Client: The target is a response regulator from Gulosibacter, possibly a single domain of it. Where does this 89-residue minibinder sit on it?

Target sequence: MAPTSVVIVEPHLLVREGFSLILGAHPDFSVVGTADSVDAMVPLVNAEHPELLCVAAKFDDGTTVVDALERLLHVEGARPRVLLLTGKRDDEVVEVATRRGVVGVISKFSTPEDIVLAVRAAVRPDAAPAAR

Starting binder: SNLPKGRRMTPADAEDVLEDLSRKVNEYRQAVMRGRKRYDPEEWGRIKREAEEVLERVRRSNPEIYKSVGFFVRYVLKFLEGEFEALLQ

Predicted complex (target, then binder):
């Protein structure tokens, strides 16, 4: 079976590389790229056509996952599923993103085991709607 | 942002400390990988020690946050060290 292709879009190096290393250690995933901004995400998605994006709630330039979701409306081909990576001060953005159809929400400070379980849940075809 | 010793970290405080550490590590990594600075194991050692000091503060002040955060920080720093040492080959 082909691994699920994943792109990680996260401004903070430790979180971005941590998710990449954790998911990349599991054969059911292939991390095909990372980006640190919404602007860098778009060409990566168009080049790699990932099945899943793990996207931070907020970025250093003031953009948010809502901006990322807007940009994904215009990418080439099928749109990836979006898993939101959240911190403690992101409740308002999480609420909006959930209405906009992210497939799940996980803490960016979850344990490696919980990260893998949440990502597996997010890619299942029958995954439940994201909890708020 | 560095918190005074003895104060219990909240989850938001832990995020701030991780973000500050992440920016410092990223600045160093970018300087080395883009050729603006030569990899210096002693300078990197100082950054690693700073990271361990931060993690120890988190461990003492809020063990639940440490349980999550400690793995991420150490794992990534070890990975980056491997990248830097490959430049010496």
């Amino acid at each position: 079976m082909a691994p699920t292709s994943v792109v990680i879009v996260e401004p903070h190096l430790l979180v971005r590389e941590g998710f990449s290393l954790i998911l990349g250690a599991h054969p059911d995933f292939s991390v095909v790229g990372t980006a640190d901004s919404v602007d860098a995400m778009v060409p990566l998605v168009n080049a790699e056509h990932p099945e899943l994006l793990c996207v931070a709630a907020k970025f250093d330039d003031g953009t948010t996952v809502v901006d990322a979701l807007e940009r994904l409306l215009h990418v080439e081909g099928a749109r990836p599923r979006v898993l939101l990576l959240t911190g403690k001060r992101d409740d308002e953005v999480v609420e909006v993103a959930t209405r906009r159809g992210v497939v799940g929400v996980i803490s960016k400070f979850s344990t490696p085991e919980d990260i893998v379980l949440a990502v597996r849940a997010a890619v299942r075809p029958d995954a439940a709607p994201a909890a708020r | 942002s560095n918190l005074p010793k003895g104060r219990r970290m909240t989850p938001a405080d832990a995020e701030d400390v991780l973000e500050d550490l992440s920016r410092k590590v990223n600045e160093y990594r970018q300087a080395v990988m883009r050729g603006r600075k030569r990899y210096d194991p002693e300078e990197w050692g100082r950054i690693k020690r700073e990271a361990e000091e931060v993690l120890e503060r988190v461990r003492r002040s809020n063990p639940e946050i440490y349980k999550s955060v400690g793995f991420f920080v150490r794992y990534v720093l070890k990975f980056l060290e491997g990248e830097f040492e490959a430049l010496l080959q």

Consultant: The binder's first and third helices cover a helical stretch of the target from Leu13 to Ile22, along with loops carrying His12, Lys88, Lys108 and Phe109. Every structure and binding verdict here comes from computation, not measurement.

Client: Does asparagine 26 to tryptophan increase binding, decrease it or leave it unchanged?

Consultant: Predicted binding decreases. On the first helix, Asn26 rests against the target's Leu13, whereas tryptophan meets Glu17. The binder shifts, making some new contacts, but its Glu15 and Leu18 leave the target's Phe109, suggesting that the large ring is hard to accommodate. The starting design remains the incumbent, the best so far.

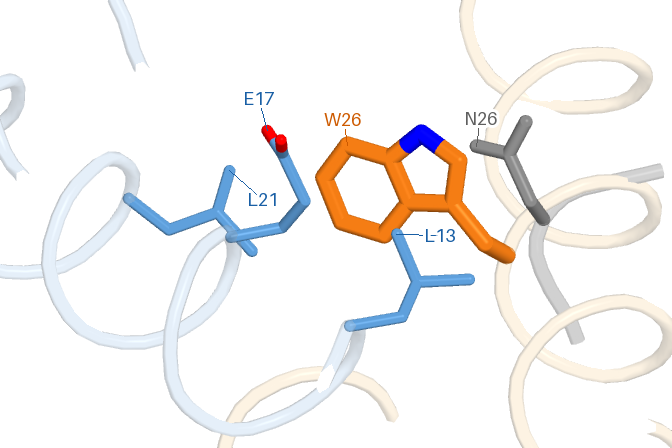
Asparagine 26 to tryptophan, with the old binder laid onto the new pose, the old side chain gray, the new one orange, and target Leu13, Glu17 and Leu21 blue. The close-ups each come from a single predicted structure, whose polar contacts are dashed; the text goes by what most predictions agree on, which may be fewer bonds.

Client: Might the phenylalanine 72 to tyrosine variant bind more poorly?

Consultant: No; it is expected to bind better. This third-helix ring still lies against the target's Gly18, Phe19, Ile22 and Ile115, but trades Phe109 for Lys108. The added hydroxyl donates a hydrogen bond to the Lys108 backbone, probably anchoring the ring. This variant becomes the incumbent.

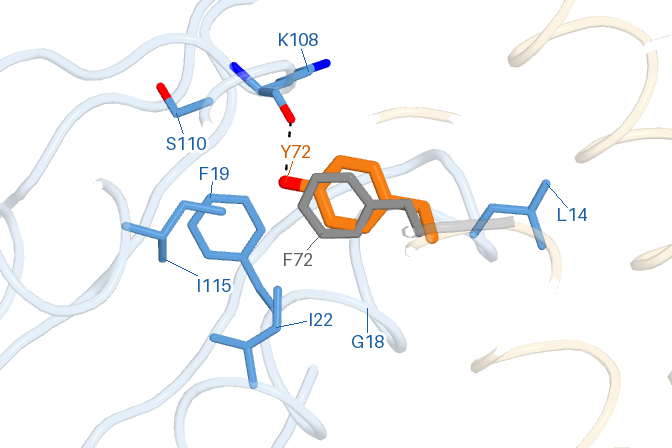
Phenylalanine 72 to tyrosine, among target residues including Gly18, Phe19, Ile22 and Lys108.

Client: Imagine the incumbent with only glutamate 19 to arginine. How does its affinity compare?

Consultant: Predicted affinity is higher, so the arginine stays. Either side chain reaches from the first helix to the target's His12, and the binder's Asp16 actually loses its salt bridge to target Arg89. The contacts do not explain the gain.

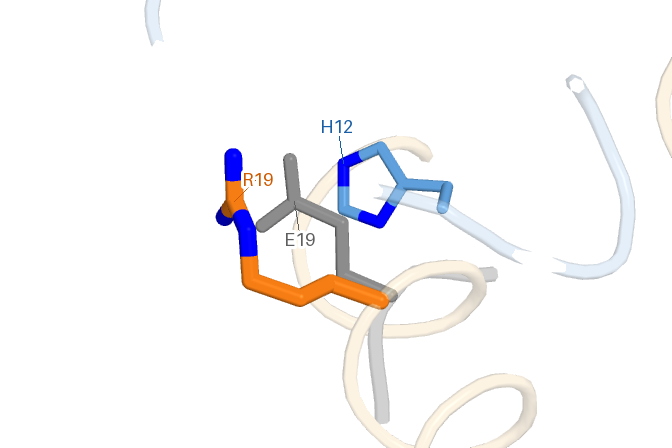
Glutamate 19 to arginine, beside target His12.

Client: Categorise valine 76 to phenylalanine: affinity-enhancing, affinity-reducing or affinity-neutral.

Consultant: Strongly affinity-reducing, as modelled. Valine on the third helix fits against the target's Leu14 and Glu17. Phenylalanine also reaches Leu13, but the binder's Val25 loses its own contact there. The ring may crowd a spot that valine already fills.

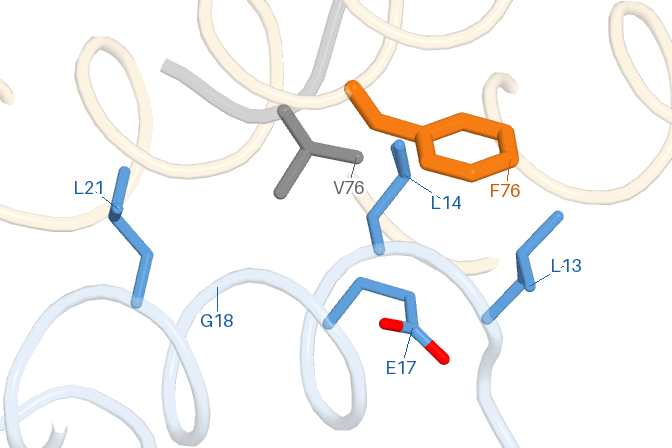
Valine 76 to phenylalanine, near target Leu13, Leu14 and Glu17.

Client: Comment on whether alanine 14 to methionine favours binding.

Consultant: It disfavours binding in the prediction. The first-helix alanine touches the target's Phe109, while methionine finds no lasting partner. The binder's Tyr72 also loses its hydrogen bond, and Phe71 leaves target Ile22, so the longer chain may disturb how the binder sits.

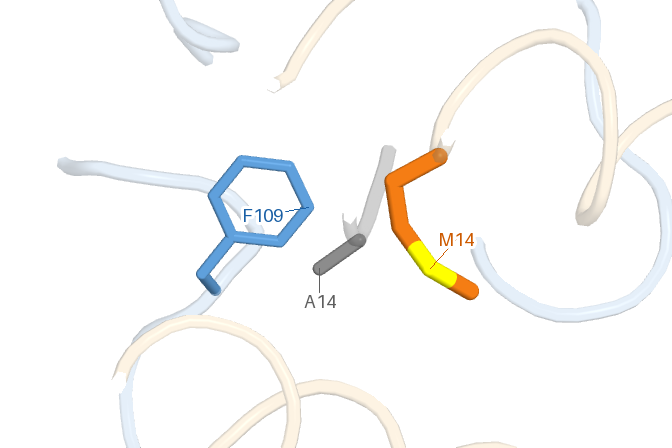
Alanine 14 to methionine, with target Phe109.

Client: Classify the effect of valine 76 to leucine on binding.

Consultant: Predicted binding is greatly decreased. Leucine keeps the target's Leu14 and Glu17 and adds Leu13, but the binder's Phe79 parts from target Leu21. Even one extra carbon, with different branching, seems to fit badly here.

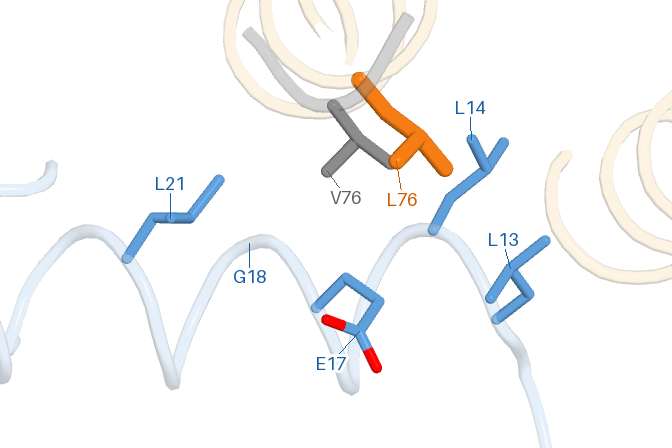
Valine 76 to leucine, facing target Leu13, Leu14, Glu17 and Leu21.

Client: Is poorer binding expected from arginine 19 to serine?

Consultant: No; computed binding is similar, and the incumbent keeps arginine. Serine also touches the target's His12. Since a small neutral residue does as well, the earlier gain may owe more to removing glutamate than to adding positive charge.

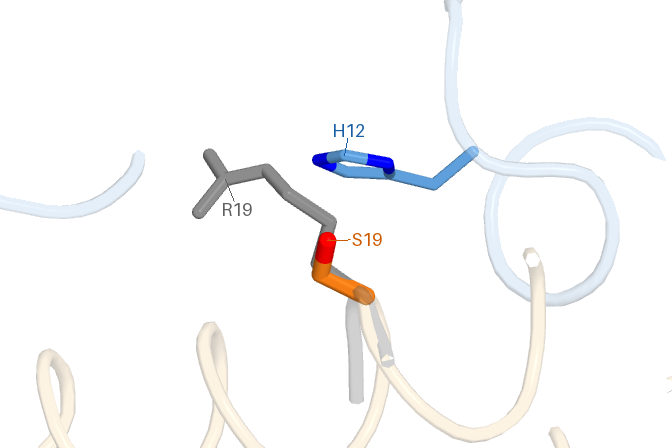
Arginine 19 to serine, next to target His12.

Client: Suppose phenylalanine 71 to histidine comes with tyrosine 72 to leucine. How does affinity compare?

Consultant: It is predicted to be far lower. Histidine gives up phenylalanine's contacts with the target's Gly18, Ile22 and Pro112. Leucine retains target Leu14 and Gly18 but loses Val15, Phe19 and the Lys108 hydrogen bond. Both substitutions thin the third helix's packing, and their effects cannot be separated.

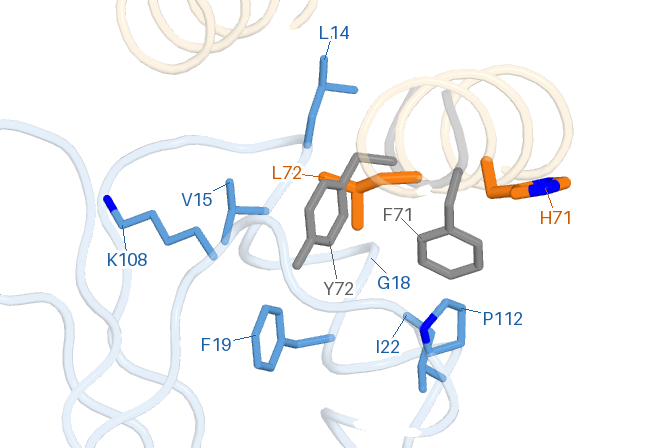
Phenylalanine 71 to histidine and tyrosine 72 to leucine, with target Gly18, Phe19, Ile22, Lys108 and Pro112.

Client: Which category fits tyrosine 75 to serine together with leucine 80 to phenylalanine?

Consultant: Affinity-enhancing, by prediction, and both third-helix substitutions enter the incumbent. Leucine only grazes the target's Leu13, whereas phenylalanine settles against Leu13 and Glu17. Serine keeps little of tyrosine's contact with target Leu21. The new aromatic packing is a plausible cause, but neither substitution appears alone.

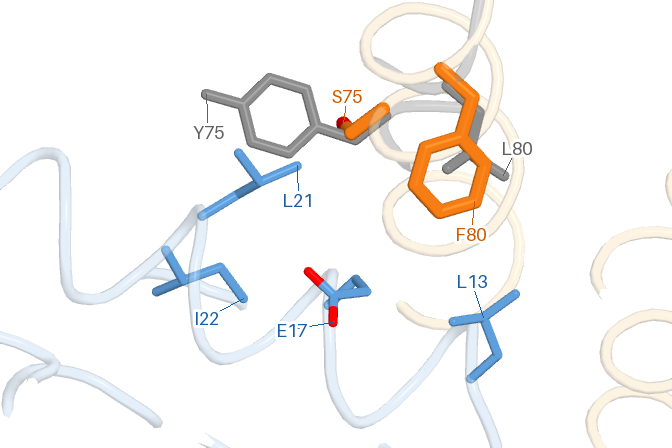
Tyrosine 75 to serine and leucine 80 to phenylalanine, with target Leu13, Glu17, Leu21 and Ile22.

Client: Does tyrosine 72 to isoleucine, plus phenylalanine 80 to alanine, make binding tighter or looser?

Consultant: Far looser, as predicted, with no reliable placement of the binder. The pair removes the ring that bonds to target Lys108 and the ring covering target Leu13 and Glu17. Either loss could matter, but the new contacts are too uncertain to interpret.

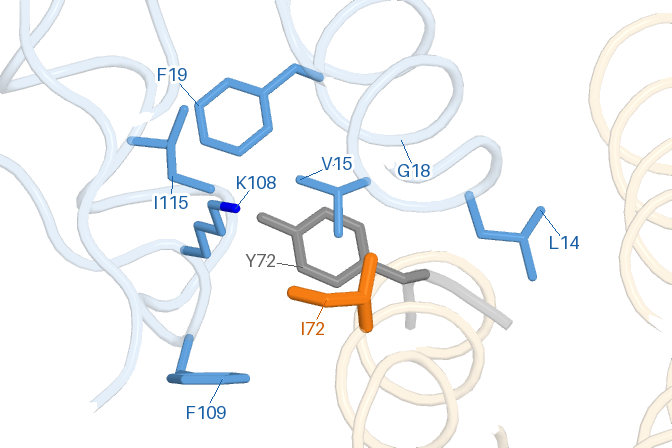
Tyrosine 72 to isoleucine, with target Val15, Gly18, Phe19 and Lys108.

Client: Does leucine 21 to methionine favour or disfavour binding?

Consultant: It is predicted to do neither. On the first helix, leucine just brushes the target's Leu14 and methionine makes fuller contact, without evident benefit. The incumbent stands.

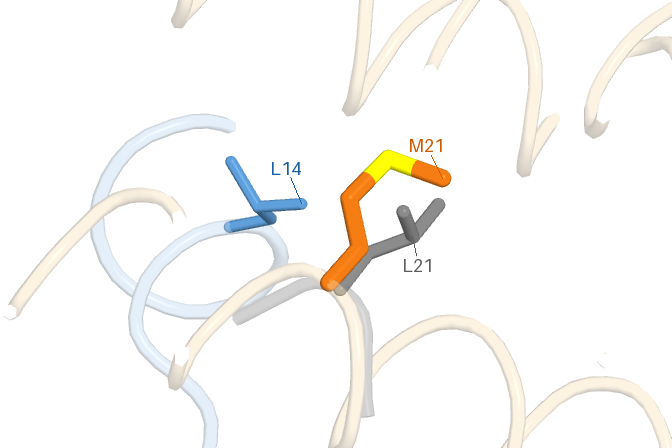
Leucine 21 to methionine, beside target Leu14.

Client: How do you classify alanine 14 to phenylalanine?

Consultant: Modelled binding is decreased. The ring keeps alanine's contact with target Phe109, but the binder's Pro11 and Ser68 lose theirs. As with methionine, extra bulk seems to cost contacts elsewhere.

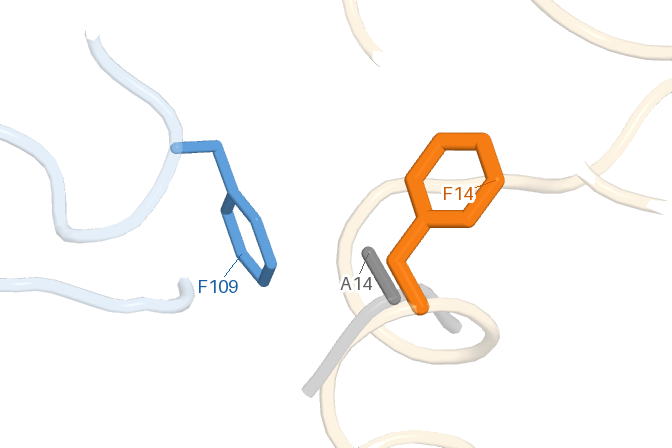
Alanine 14 to phenylalanine, with target Phe109.

Client: Might alanine 14 to glycine with glutamate 42 to alanine bind more poorly?

Consultant: No; similar binding is expected, and neither is kept. Glycine hardly reaches target Phe109, while position 42, on the second helix, has no stable target contact either way. Unless the two effects cancel, the Ala14 methyl group contributes little.

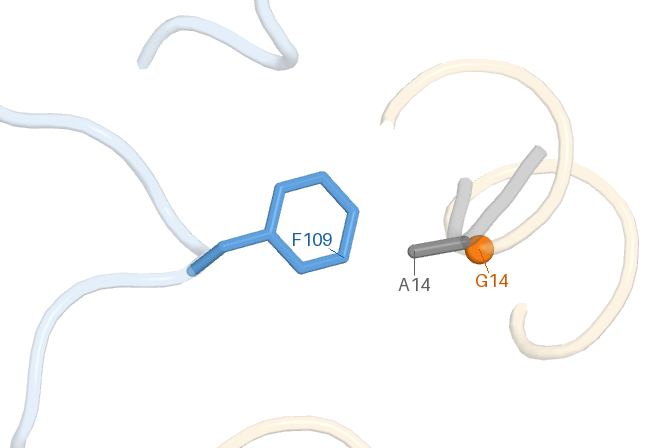
Alanine 14 to glycine, near target Phe109.

Client: Imagine only lysine 24 to leucine. What happens to affinity?

Consultant: Predicted affinity is comparable, so lysine stays. Neither side chain at this first-helix position engages the target steadily, which probably explains the tolerance.

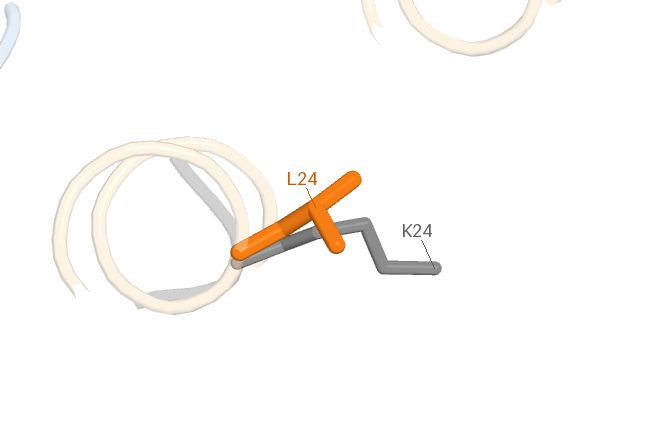
Lysine 24 to leucine, with no target residue close enough to draw.

Client: Categorise alanine 14 to valine combined with phenylalanine 71 to tyrosine.

Consultant: Affinity-reducing, in the prediction. Tyrosine preserves the contacts with target Ile22 and Pro112, but valine loses target Phe109, as do the binder's Pro11 and Leu18. That echoes the other enlargements at position 14, although tyrosine may share the blame.

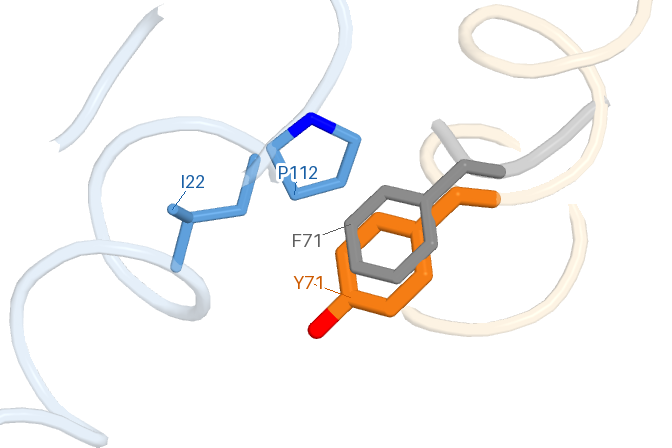
Phenylalanine 71 to tyrosine, with target Ile22 and Pro112.

Client: Does the alanine 12 to tyrosine variant bind more tightly or more loosely than the incumbent?

Consultant: Neither; it is expected to bind about as well, and is not retained. The first-helix alanine only skims the target's Gly87 and Lys88, and tyrosine makes no consistent contact.

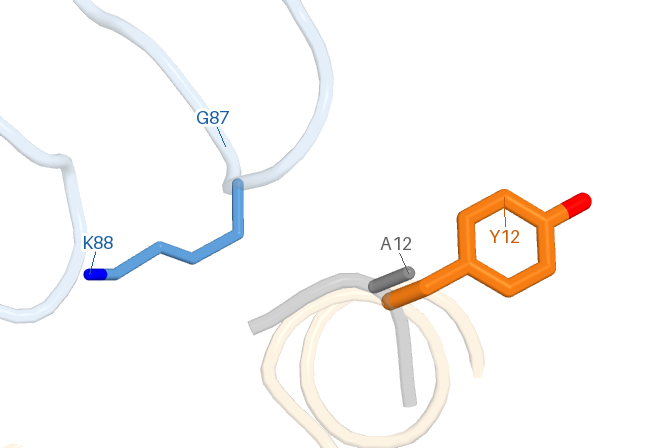
Alanine 12 to tyrosine, near target Gly87 and Lys88.

Client: Which design is best overall?

Consultant: The incumbent carrying phenylalanine 72 to tyrosine, glutamate 19 to arginine, tyrosine 75 to serine and leucine 80 to phenylalanine. Its predicted binding is far better than the starting design's, and its interface is confidently modelled.

Final sequence: SNLPKGRRMTPADAEDVLRDLSRKVNEYRQAVMRGRKRYDPEEWGRIKREAEEVLERVRRSNPEIYKSVGFYVRSVLKFFEGEFEALLQ

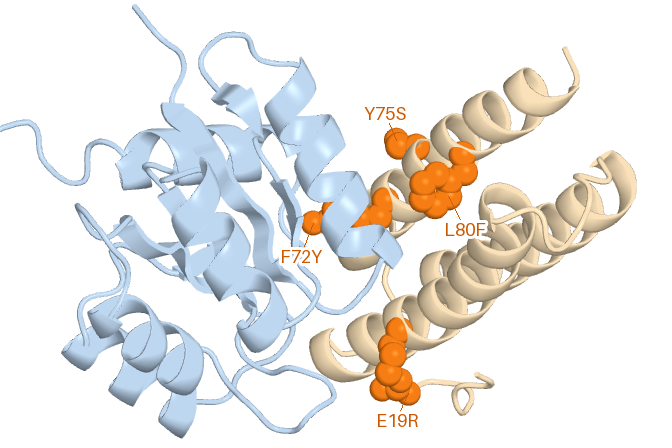
The whole final complex, with the target pale blue, the binder pale orange and side chains that differ from the start as orange spheres.

Client: What does this target want from a binder?

Consultant: The predictions favour hydrophobic packing pinned by hydrogen bonds to the target's backbone. On the binder's third helix, that means tyrosine at 72 bonding to target Lys108, with aromatic rings at 71 against Ile22 and Pro112, and at 79 against Leu21. Phenylalanine at 80 is favoured in company with serine at 75.

The binder's Leu18 covers target Leu14, Val15 and Phe109, while its Ser22 and Ser68 bond to the backbone and Glu15 pairs with target Lys108, though no variant tests those four positions. At binder position 19, arginine or serine is preferred to glutamate. The predictions favour keeping valine at 76 and a tiny residue at 14, avoiding larger side chains at both, and avoiding tryptophan at 26.